# Reading a minibinder's interface with Stonustoxin subunit alpha-like

The starting design was a helical minibinder of 65 residues, modelled against Stonustoxin subunit alpha-like from Clupeocephala, possibly a single domain of that protein. All structures and effects described here came from computation, not experiment.

Target sequence: HQLTLDPNTLNQWLRLSERKRAIIQTKKKQPYPDHPDRFDYWFQVLCRESVCGRCYWELEWSGTRVFISVSYKSISRKGRGNECGFGCNDQSWSLICFPSKYSFRHNNIETDLPVKSISSRIGVYVDHSAGTLSFYSVSDTMSLIHTVQTTFTQPLYPGFNVVKRVSSVKLC

Starting binder: QYEYDADDYDVLIGQLEQYLSPEERQAIRALVARAAQQNGRALEKLIDELMDSDDEDLRALLRRQ

A model of the two together, with the target as the first chain:
């Protein structure tokens, strides 16, 4: 299944590009209509499709502080609270990409990960029934960045957070 | 005529402040206040500069405050 970004969840400071496969931050607040599913503070978007069973997908990122996340659809959408931010709550998990490192965030606990080969391409693997979430740095080889063992109680949706205008992310 | 209203500036600065120390947050607020005292174009230019910078350049700018 090909993943697509859901424009109904998209924050008004983000715009979809490249056939709805990439996000960028805009200098001008976009006139998107109010929507109950829209993130109104956090610069975030969810994919329209859930990832179920055993799923693998890739994305390309650039810049700094790019969040590559999975989340339950029940995550809160409105306000500045941590209940809305990817990795800031018990409903979401985030890899955070920097030019020189990766960090992981869940339940608002951010952990710098050991020095790894940094690549502009990230692979994400989910085994929903096994409770496995793994992130890979993808270049001419694949290198494991981090793996999480937990219990998933709802369908997972890929999502992204992009804070800086130098940064972007694209579904591959 | 300026592109951002007061709520817009609060949201944009809030995104930057999420990852800054209390001292850095105070510095960014001082920069914003000084630019706003000049005019809206100066404030808009500052916000664009802050949002366009990488993390190291941003922190260096804030430490000089």
């Amino acid at each position: 299944h090909q993943l697509t970004l859901d424009p109904n969840t998209l924050n008004q400071w983000l715009r979809l590009s490249e056939r709805k496969r990439a996000i960028i931050q805009t200098k001008k607040k976009q006139p998107y209509p109010d929507h109950p599913d829209r993130f109104d503070y956090w610069f975030q978007v969810l994919c329209r499709e859930s990832v179920c069973g055993r799923c693998y997908w890739e994305l390309e990122w650039s810049g700094t502080r790019v969040f590559i996340s999975v989340s339950y659809k029940s995550i809160s959408r409105k306000g500045r609270g941590n209940e809305c931010g990817f990795g800031c709550n018990d409903q979401s998990w985030s890899l955070i990409c920097f030019p020189s490192k990766y960090s992981f965030r869940h339940n608002n606990i951010e952990t710098d990960l050991p020095v790894k080969s940094i690549s502009s391409r990230i692979g994400v693997y989910v085994d929903h029934s096994a409770g496995t979430l793994s992130f890979y740095s993808v270049s001419d080889t694949m290198s494991l960045i981090h793996t999480v063992q937990t219990t998933f109680t709802q369908p997972l949706y890929p999502g992204f957070n992009v804070v800086k205008r130098v940064s972007s992310v694209k579904l591959c | 005529q300026y592109e951002y209203d007061a709520d817009d500036y609060d949201v944009l600065i809030g995104q930057l402040e999420q990852y800054l120390s209390p001292e850095e947050r105070q510095a960014i607020r001082a920069l914003v206040a000084r630019a706003a005292q000049q005019n809206g174009r100066a404030l808009e230019k500052l916000i664009d500069e802050l949002m366009d910078s990488d993390d190291e350049d941003l922190r260096a700018l804030l430490r000089r405050q």

The binder sat on a surface made largely of loops. Its first helix laid V11, L12, Q15 and Q18 against an aromatic patch formed by the target's W13, Y41, W42 and F43, while binder Y19 rested on target R65 and F67. Around the end of the third helix, the backbone of binder L50, M51 and S53 hydrogen-bonded to target K164 and R165. The binder's D8, D10, D48 and D55 formed salt bridges with the target's K29, R80, R165 and R65, respectively.

Each candidate carried substitutions in the incumbent, the best binder up to that point, and was compared with it.

## 1. D52E/S53V

According to the structural model, D52E/S53V left binding essentially unaffected. At the end of the third helix, the longer glutamate packed against target R165, which aspartate had only grazed. Valine in the adjoining loop kept the hydrogen bond to target K164, as that bond came from the binder's backbone. The starting design remained the incumbent.

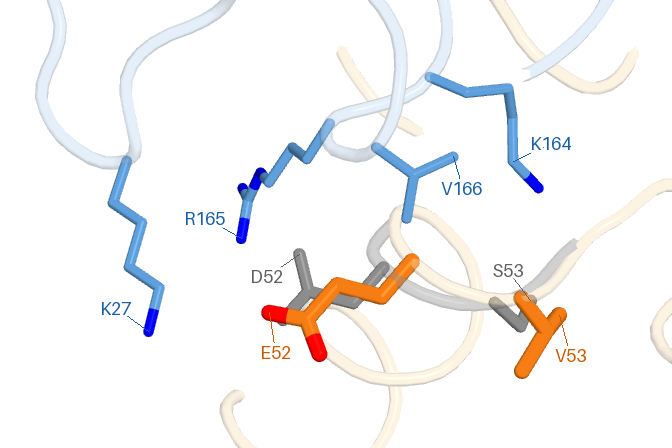
D52E/S53V near target K27, K164, R165 and V166, with old side chains in gray, new ones in orange and target residues in blue. These views use one predicted model apiece and draw its polar contacts as dashes; only those that persist from model to model count as bonds in the text.

## 2. D8E

Predicted binding with D8E held. This first-helix position still packed on target W13 but lost its salt bridge to target K29. A new bridge between binder D48 and target K27 may have compensated. The substitution was not kept.

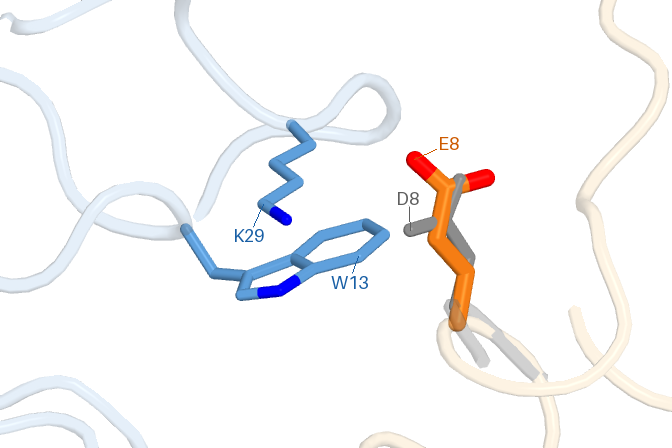
D8E with target W13 and K29.

## 3. M51F

M51F was flagged for a possible affinity gain. In the third helix, methionine had packed on target R165 and shared a backbone hydrogen bond with it. Phenylalanine preserved both and also reached target Q25 and V163, suggesting that a broad, rigid ring filled this site better than a flexible chain. Elsewhere, binder Y2 gained target K28 and binder Q15 gained target V163, while binder Y19 left target F67. This candidate became the incumbent.

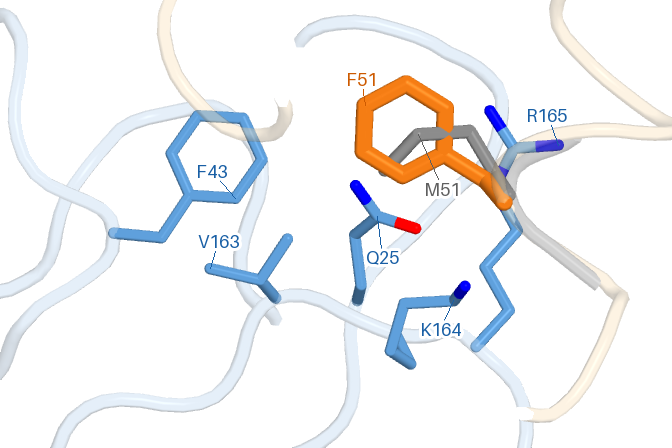
M51F among target Q25, F43, V163, K164 and R165.

## 4. D54T

After D54T, computed affinity stayed about level. The loop aspartate had only brushed target T64 and K164, and threonine merely brushed the latter, so little seemed to depend on this side chain. Binder F51 lost contact with target Q25 at no evident cost. The incumbent stood.

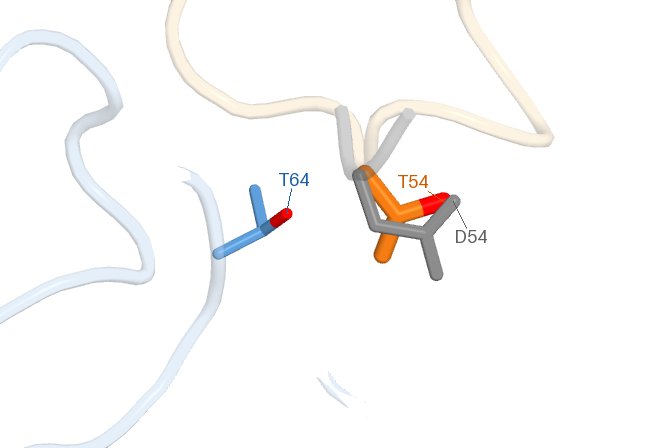
D54T beside target T64.

## 5. Y2R

In the structural model, Y2R decreased binding. The tyrosine in the binder's N-terminal loop had packed on target K27 and K28, whereas arginine found no lasting contact. An aromatic ring can lie along lysine's hydrocarbon stem, while another positive charge was probably unwelcome there. Y2 was retained.

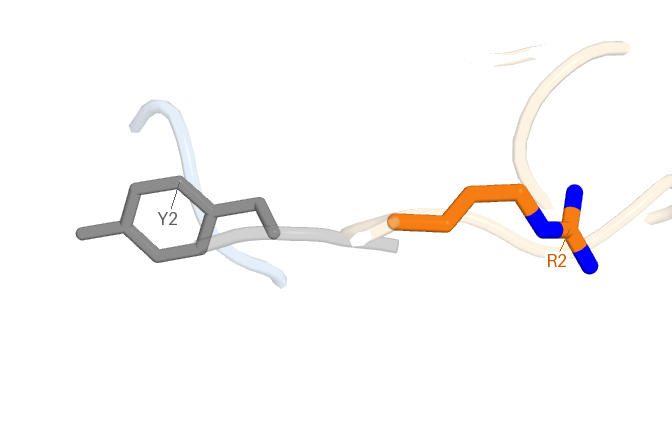
Y2R, with the old binder laid onto the new pose and no target residue close enough to draw.

## 6. Y19L

Binding with Y19L was predicted to hold. Tyrosine at this first-helix position had packed on target R65. Leucine kept that contact, added a backbone hydrogen bond to it, and reached target V163 and K164. Binder Q15, however, lost target V163, which may have offset the gain. The incumbent was unchanged.

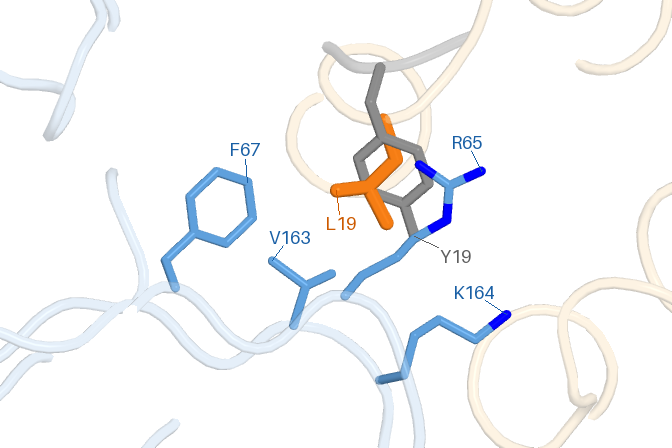
Y19L with target R65, F67, V163 and K164.

## 7. L58M

The prediction for L58M was little change in affinity. In the fourth helix, methionine packed on target K164, which leucine had scarcely reached. Binder L16 and Y19 also picked up target K164 and F67, respectively, while binder Y2 lost target K28. One nonpolar chain apparently served as well as the other, and leucine stayed.

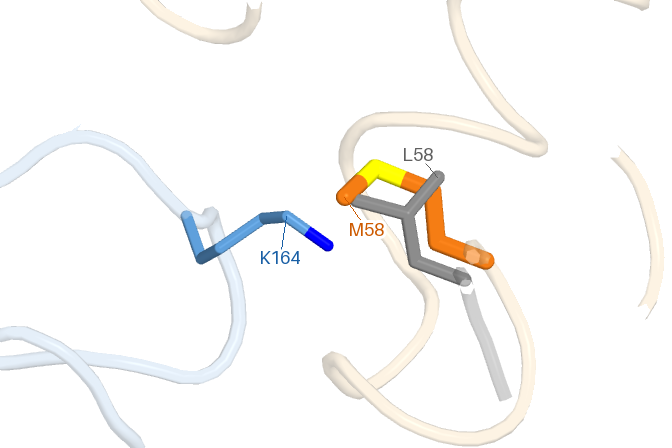
L58M beside target K164.

## 8. Y2P/F51L

As a result of Y2P/F51L, predicted affinity decreased. Proline gave up the tyrosine's packing on target K27 and K28. Leucine kept the contacts with target R165 but fell short of target Q25 and V163. Either lost ring could have mattered, and a new salt bridge from binder D52 to target K27 did not rescue the candidate, which was dropped.

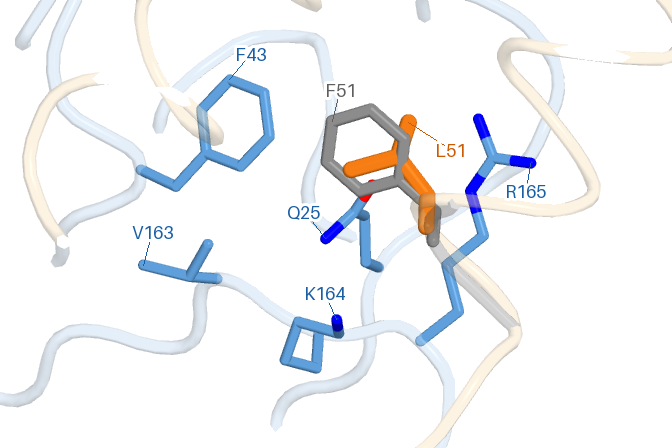
F51L among target Q25, F43, V163, K164 and R165.

## 9. S53M

The structural model showed about the same binding with S53M. Like valine earlier, methionine preserved this loop's backbone hydrogen bond to target K164, consistent with a tolerant position. Elsewhere, binder Y19 gained target E110, while binder V11 and L12 lost target F43 and binder F51 lost target Q25. Serine was kept.

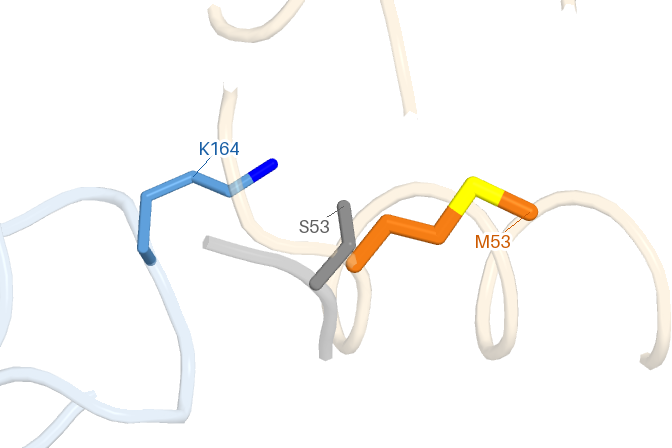
S53M next to target K164.

## 10. F51N

Predicted binding with F51N worsened sharply. Asparagine retained the backbone hydrogen bond and packing with target R165, but lost target Q25 and V163. Binder Y2 and Q15 also lost the contacts that had arrived with the ring. A small polar amide was probably a poor filling for a site that favored nonpolar bulk. F51 remained.

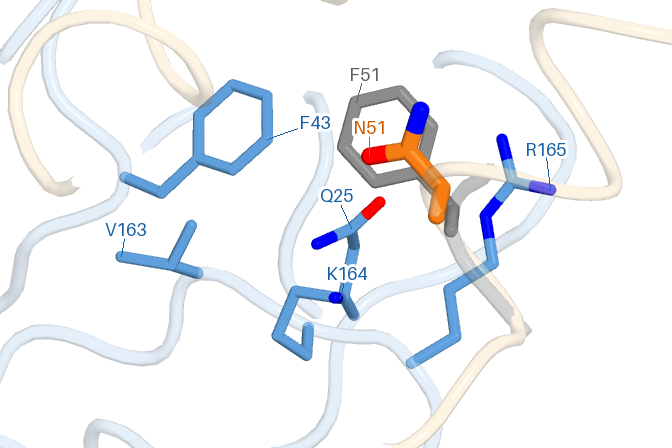
F51N among target Q25, F43, V163, K164 and R165.

## 11. Y19E/D48F

Y19E/D48F was flagged for a possible large loss of affinity. Glutamate still packed on target R65 and formed a salt bridge with target R105, but lay near the like charge of target E110. In the third helix, phenylalanine kept the aspartate's packing on target K27 but could not replace its salt bridge to target R165. Repulsion and the lost polar partner were both plausible causes, and neither substitution was kept.

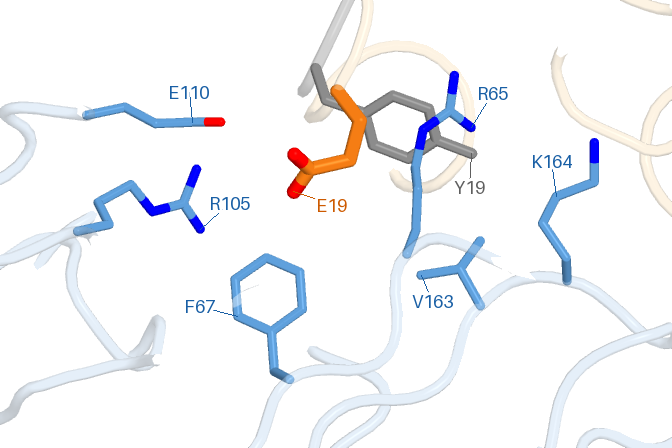
Y19E with target R65, F67, R105, E110, V163 and K164.

## 12. L58R

With L58R, computed affinity fell. Leucine had hardly met target K164, whereas arginine brought a positive charge close to target R65. Binder Y2, L12 and Q15 also lost some packing. Since neutral methionine had been tolerated here, charge repulsion was a likely explanation. The incumbent stood.

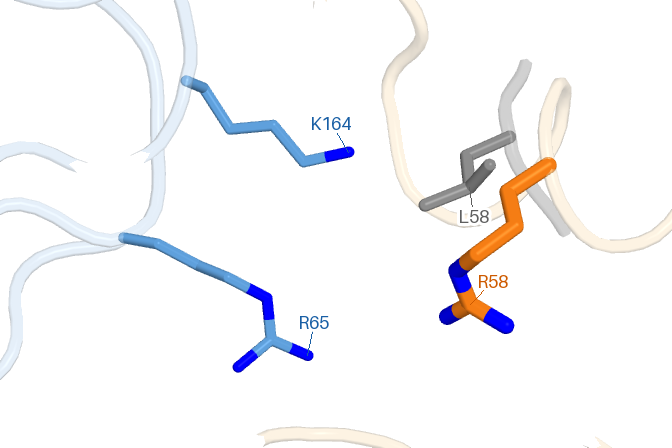
L58R near target R65 and K164.

## 13. Q15N/Y19L

According to the structural model, Q15N/Y19L increased binding. In the first helix, glutamine had hydrogen-bonded to the backbone of target Y41. The shorter asparagine bonded to the backbones of both Y41 and F43, giving up packing on the former while keeping it on target F43 and V163. Leucine made the same contacts as before plus target F67, and binder F51 gained target F43.

Y19L alone had been neutral, so the gain probably needed asparagine, either by itself or in cooperation with leucine. Both substitutions entered the incumbent.

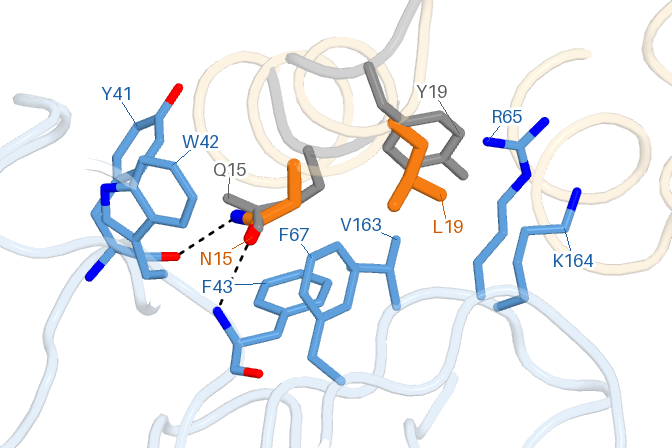
Q15N/Y19L with target Y41, W42, F43, R65, F67, V163 and K164.

## 14. D55E/R59Y

Modelled binding with D55E/R59Y held steady. In the fourth helix, glutamate kept the aspartate's hydrogen bond and packing with target T64 and its salt bridge to target R65, and added packing on target P99. Tyrosine hydrogen-bonded to target R65, where arginine had had no stable partner. The added contacts brought no clear benefit, and the pair was set aside.

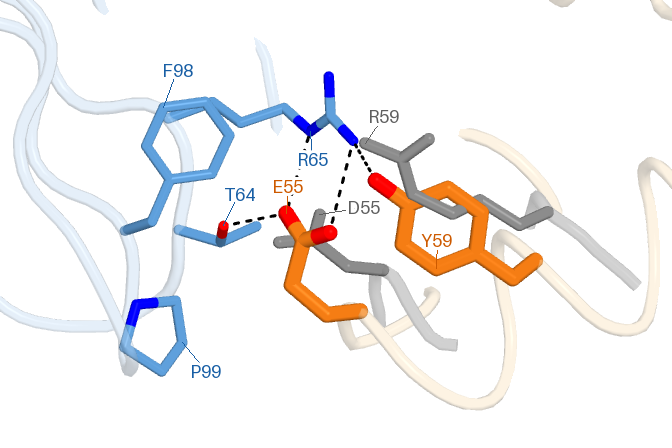
D55E/R59Y with target T64, R65, F98 and P99.

## 15. D48N/D57E

D48N/D57E was flagged for a possible gain in affinity. Asparagine replaced the salt bridge to target R165 with a neutral hydrogen bond. Position 57, in the fourth helix, had no regular target contact with either acid. The contacts did not explain the improvement, though glutamate generally suits a helix better than aspartate. Neither substitution was tested alone, and both were carried forward.

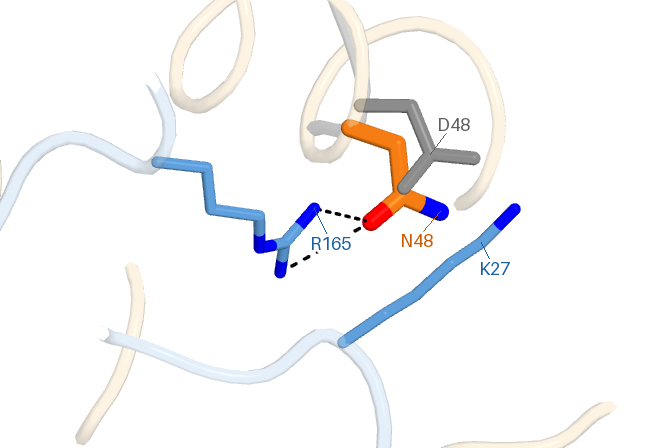
D48N near target K27 and R165.

## 16. D10F/L12V

As a result of D10F/L12V, predicted affinity dropped steeply, and the complex could no longer be modelled reliably. In the first helix, D10 had formed a salt bridge with target R80 and a backbone hydrogen bond to target Y41, while L12 had packed on target W13 and F43. Removing the charge or shortening the nonpolar chain could each have loosened this helix. The candidate was discarded.

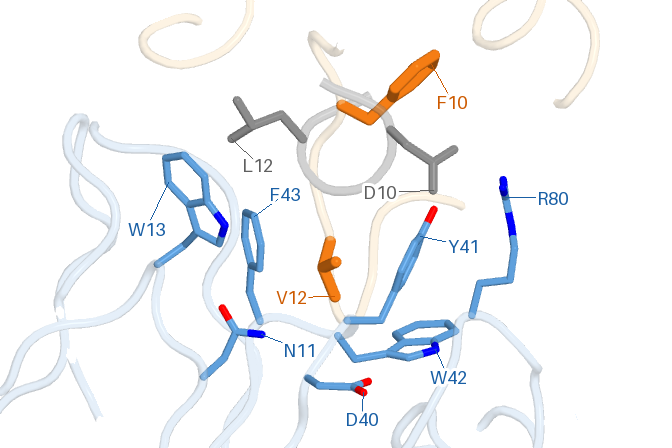
D10F/L12V laid onto the earlier design's pose, with target N11, W13, D40, Y41, W42, F43 and R80.

## 17. L16D/D55T

In the structural model, L16D/D55T greatly decreased binding and left the binder's placement uncertain. L16 had only skimmed target V163 and K164, but a charge there may have disturbed the first helix's own packing. Threonine could not reproduce the salt bridge from D55 to target R65, which glutamate had preserved. The two effects could not be separated, and the incumbent stayed.

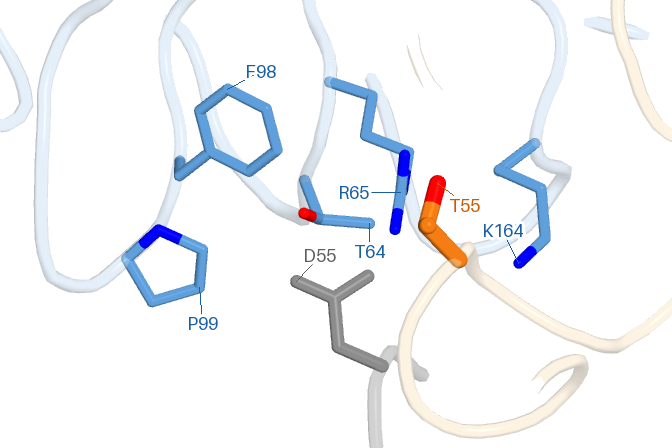
D55T laid onto the earlier design's pose, with target T64, R65, F98, P99 and K164.

## 18. V11E/L58K

Predicted binding with V11E/L58K worsened greatly, with no trustworthy arrangement of the complex. V11 had packed on target Y41 and F43, where burying a carboxylate would probably be costly. Lysine at the lightly engaged position 58 may have repelled target R65, as arginine apparently had. Either could have contributed, and both were dropped.

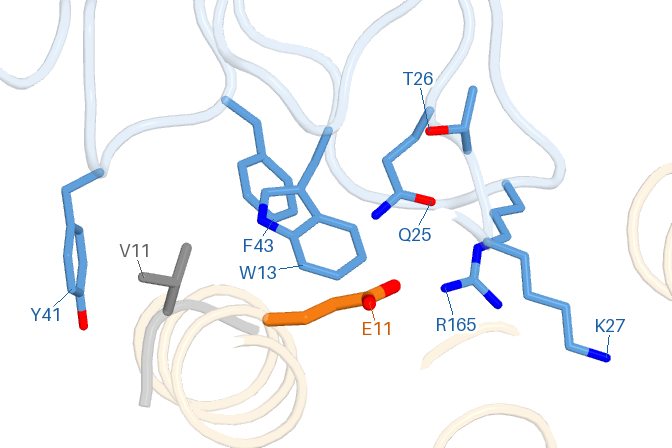
V11E laid onto the earlier design's pose, with target W13, Q25, T26, K27, Y41, F43 and R165.

## 19. Y4W/Q18N

The prediction for Y4W/Q18N was essentially unchanged affinity. In the N-terminal loop, tryptophan matched tyrosine's packing on target W13 and its hydrogen bond to the backbone of target K27. In the first helix, asparagine rested on target W42 as glutamine had. These conservative exchanges preserved the contacts but did not displace the incumbent.

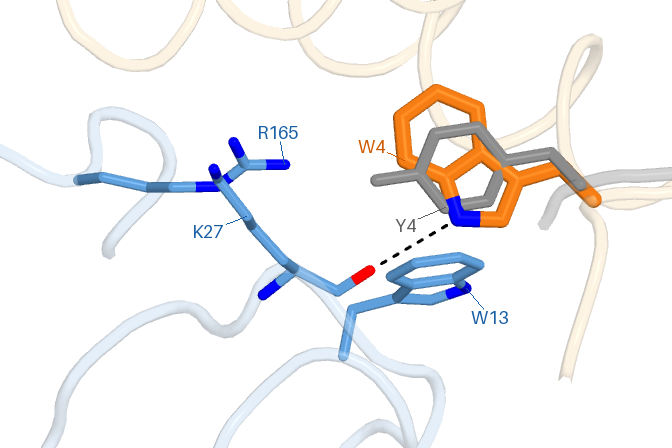
Y4W with target W13, K27 and R165.

## What the target favored

The best design was candidate 15, which carried Q15N/Y19L/D48N/M51F/D57E. It was predicted to bind far better than the start, with a confidently modelled interface.

Final binder: QYEYDADDYDVLIGNLEQLLSPEERQAIRALVARAAQQNGRALEKLINELFDSDDEELRALLRRQ

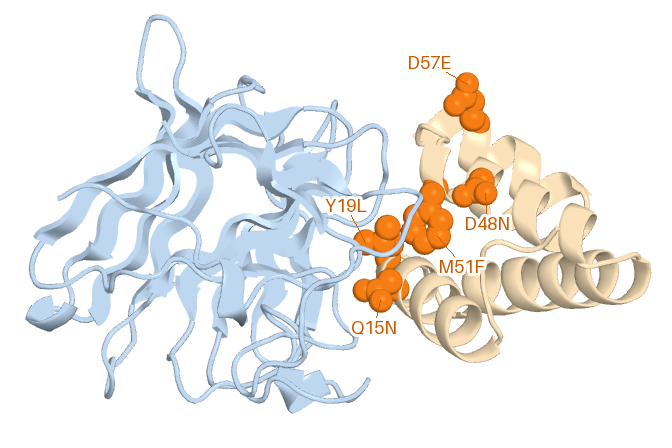
The final complex, with the target in pale blue, the binder in pale orange and side chains that differ from the start as orange spheres.

The predictions favored nonpolar cover for the target's aromatic patch, supplied by binder V11 and L12, with an aromatic residue at binder position 4 beside target W13. The clearest single preference was phenylalanine at binder position 51, lying among target Q25, F43, V163 and R165. Binder N15, whose short amide bonded to the target backbone, did well in combination with binder L19.

Around these positions, the favored design kept acids at binder 10 and 55, facing target R80 and R65, and backbone hydrogen bonds from binder 50, 51 and 53 to target K164 and R165. Neutral asparagine sufficed at binder 48, alongside E57, and binder positions 52 to 54 tolerated the changes tried.

The predictions argued against a small polar residue at binder 51 and against arginine at binder 2 or 58, near basic target residues. Less certainly, because the substitutions came in pairs, they disfavored acids at binder 11, 16 and 19, a shorter chain at 12, phenylalanine at 48, and loss of the acid at 10 or 55.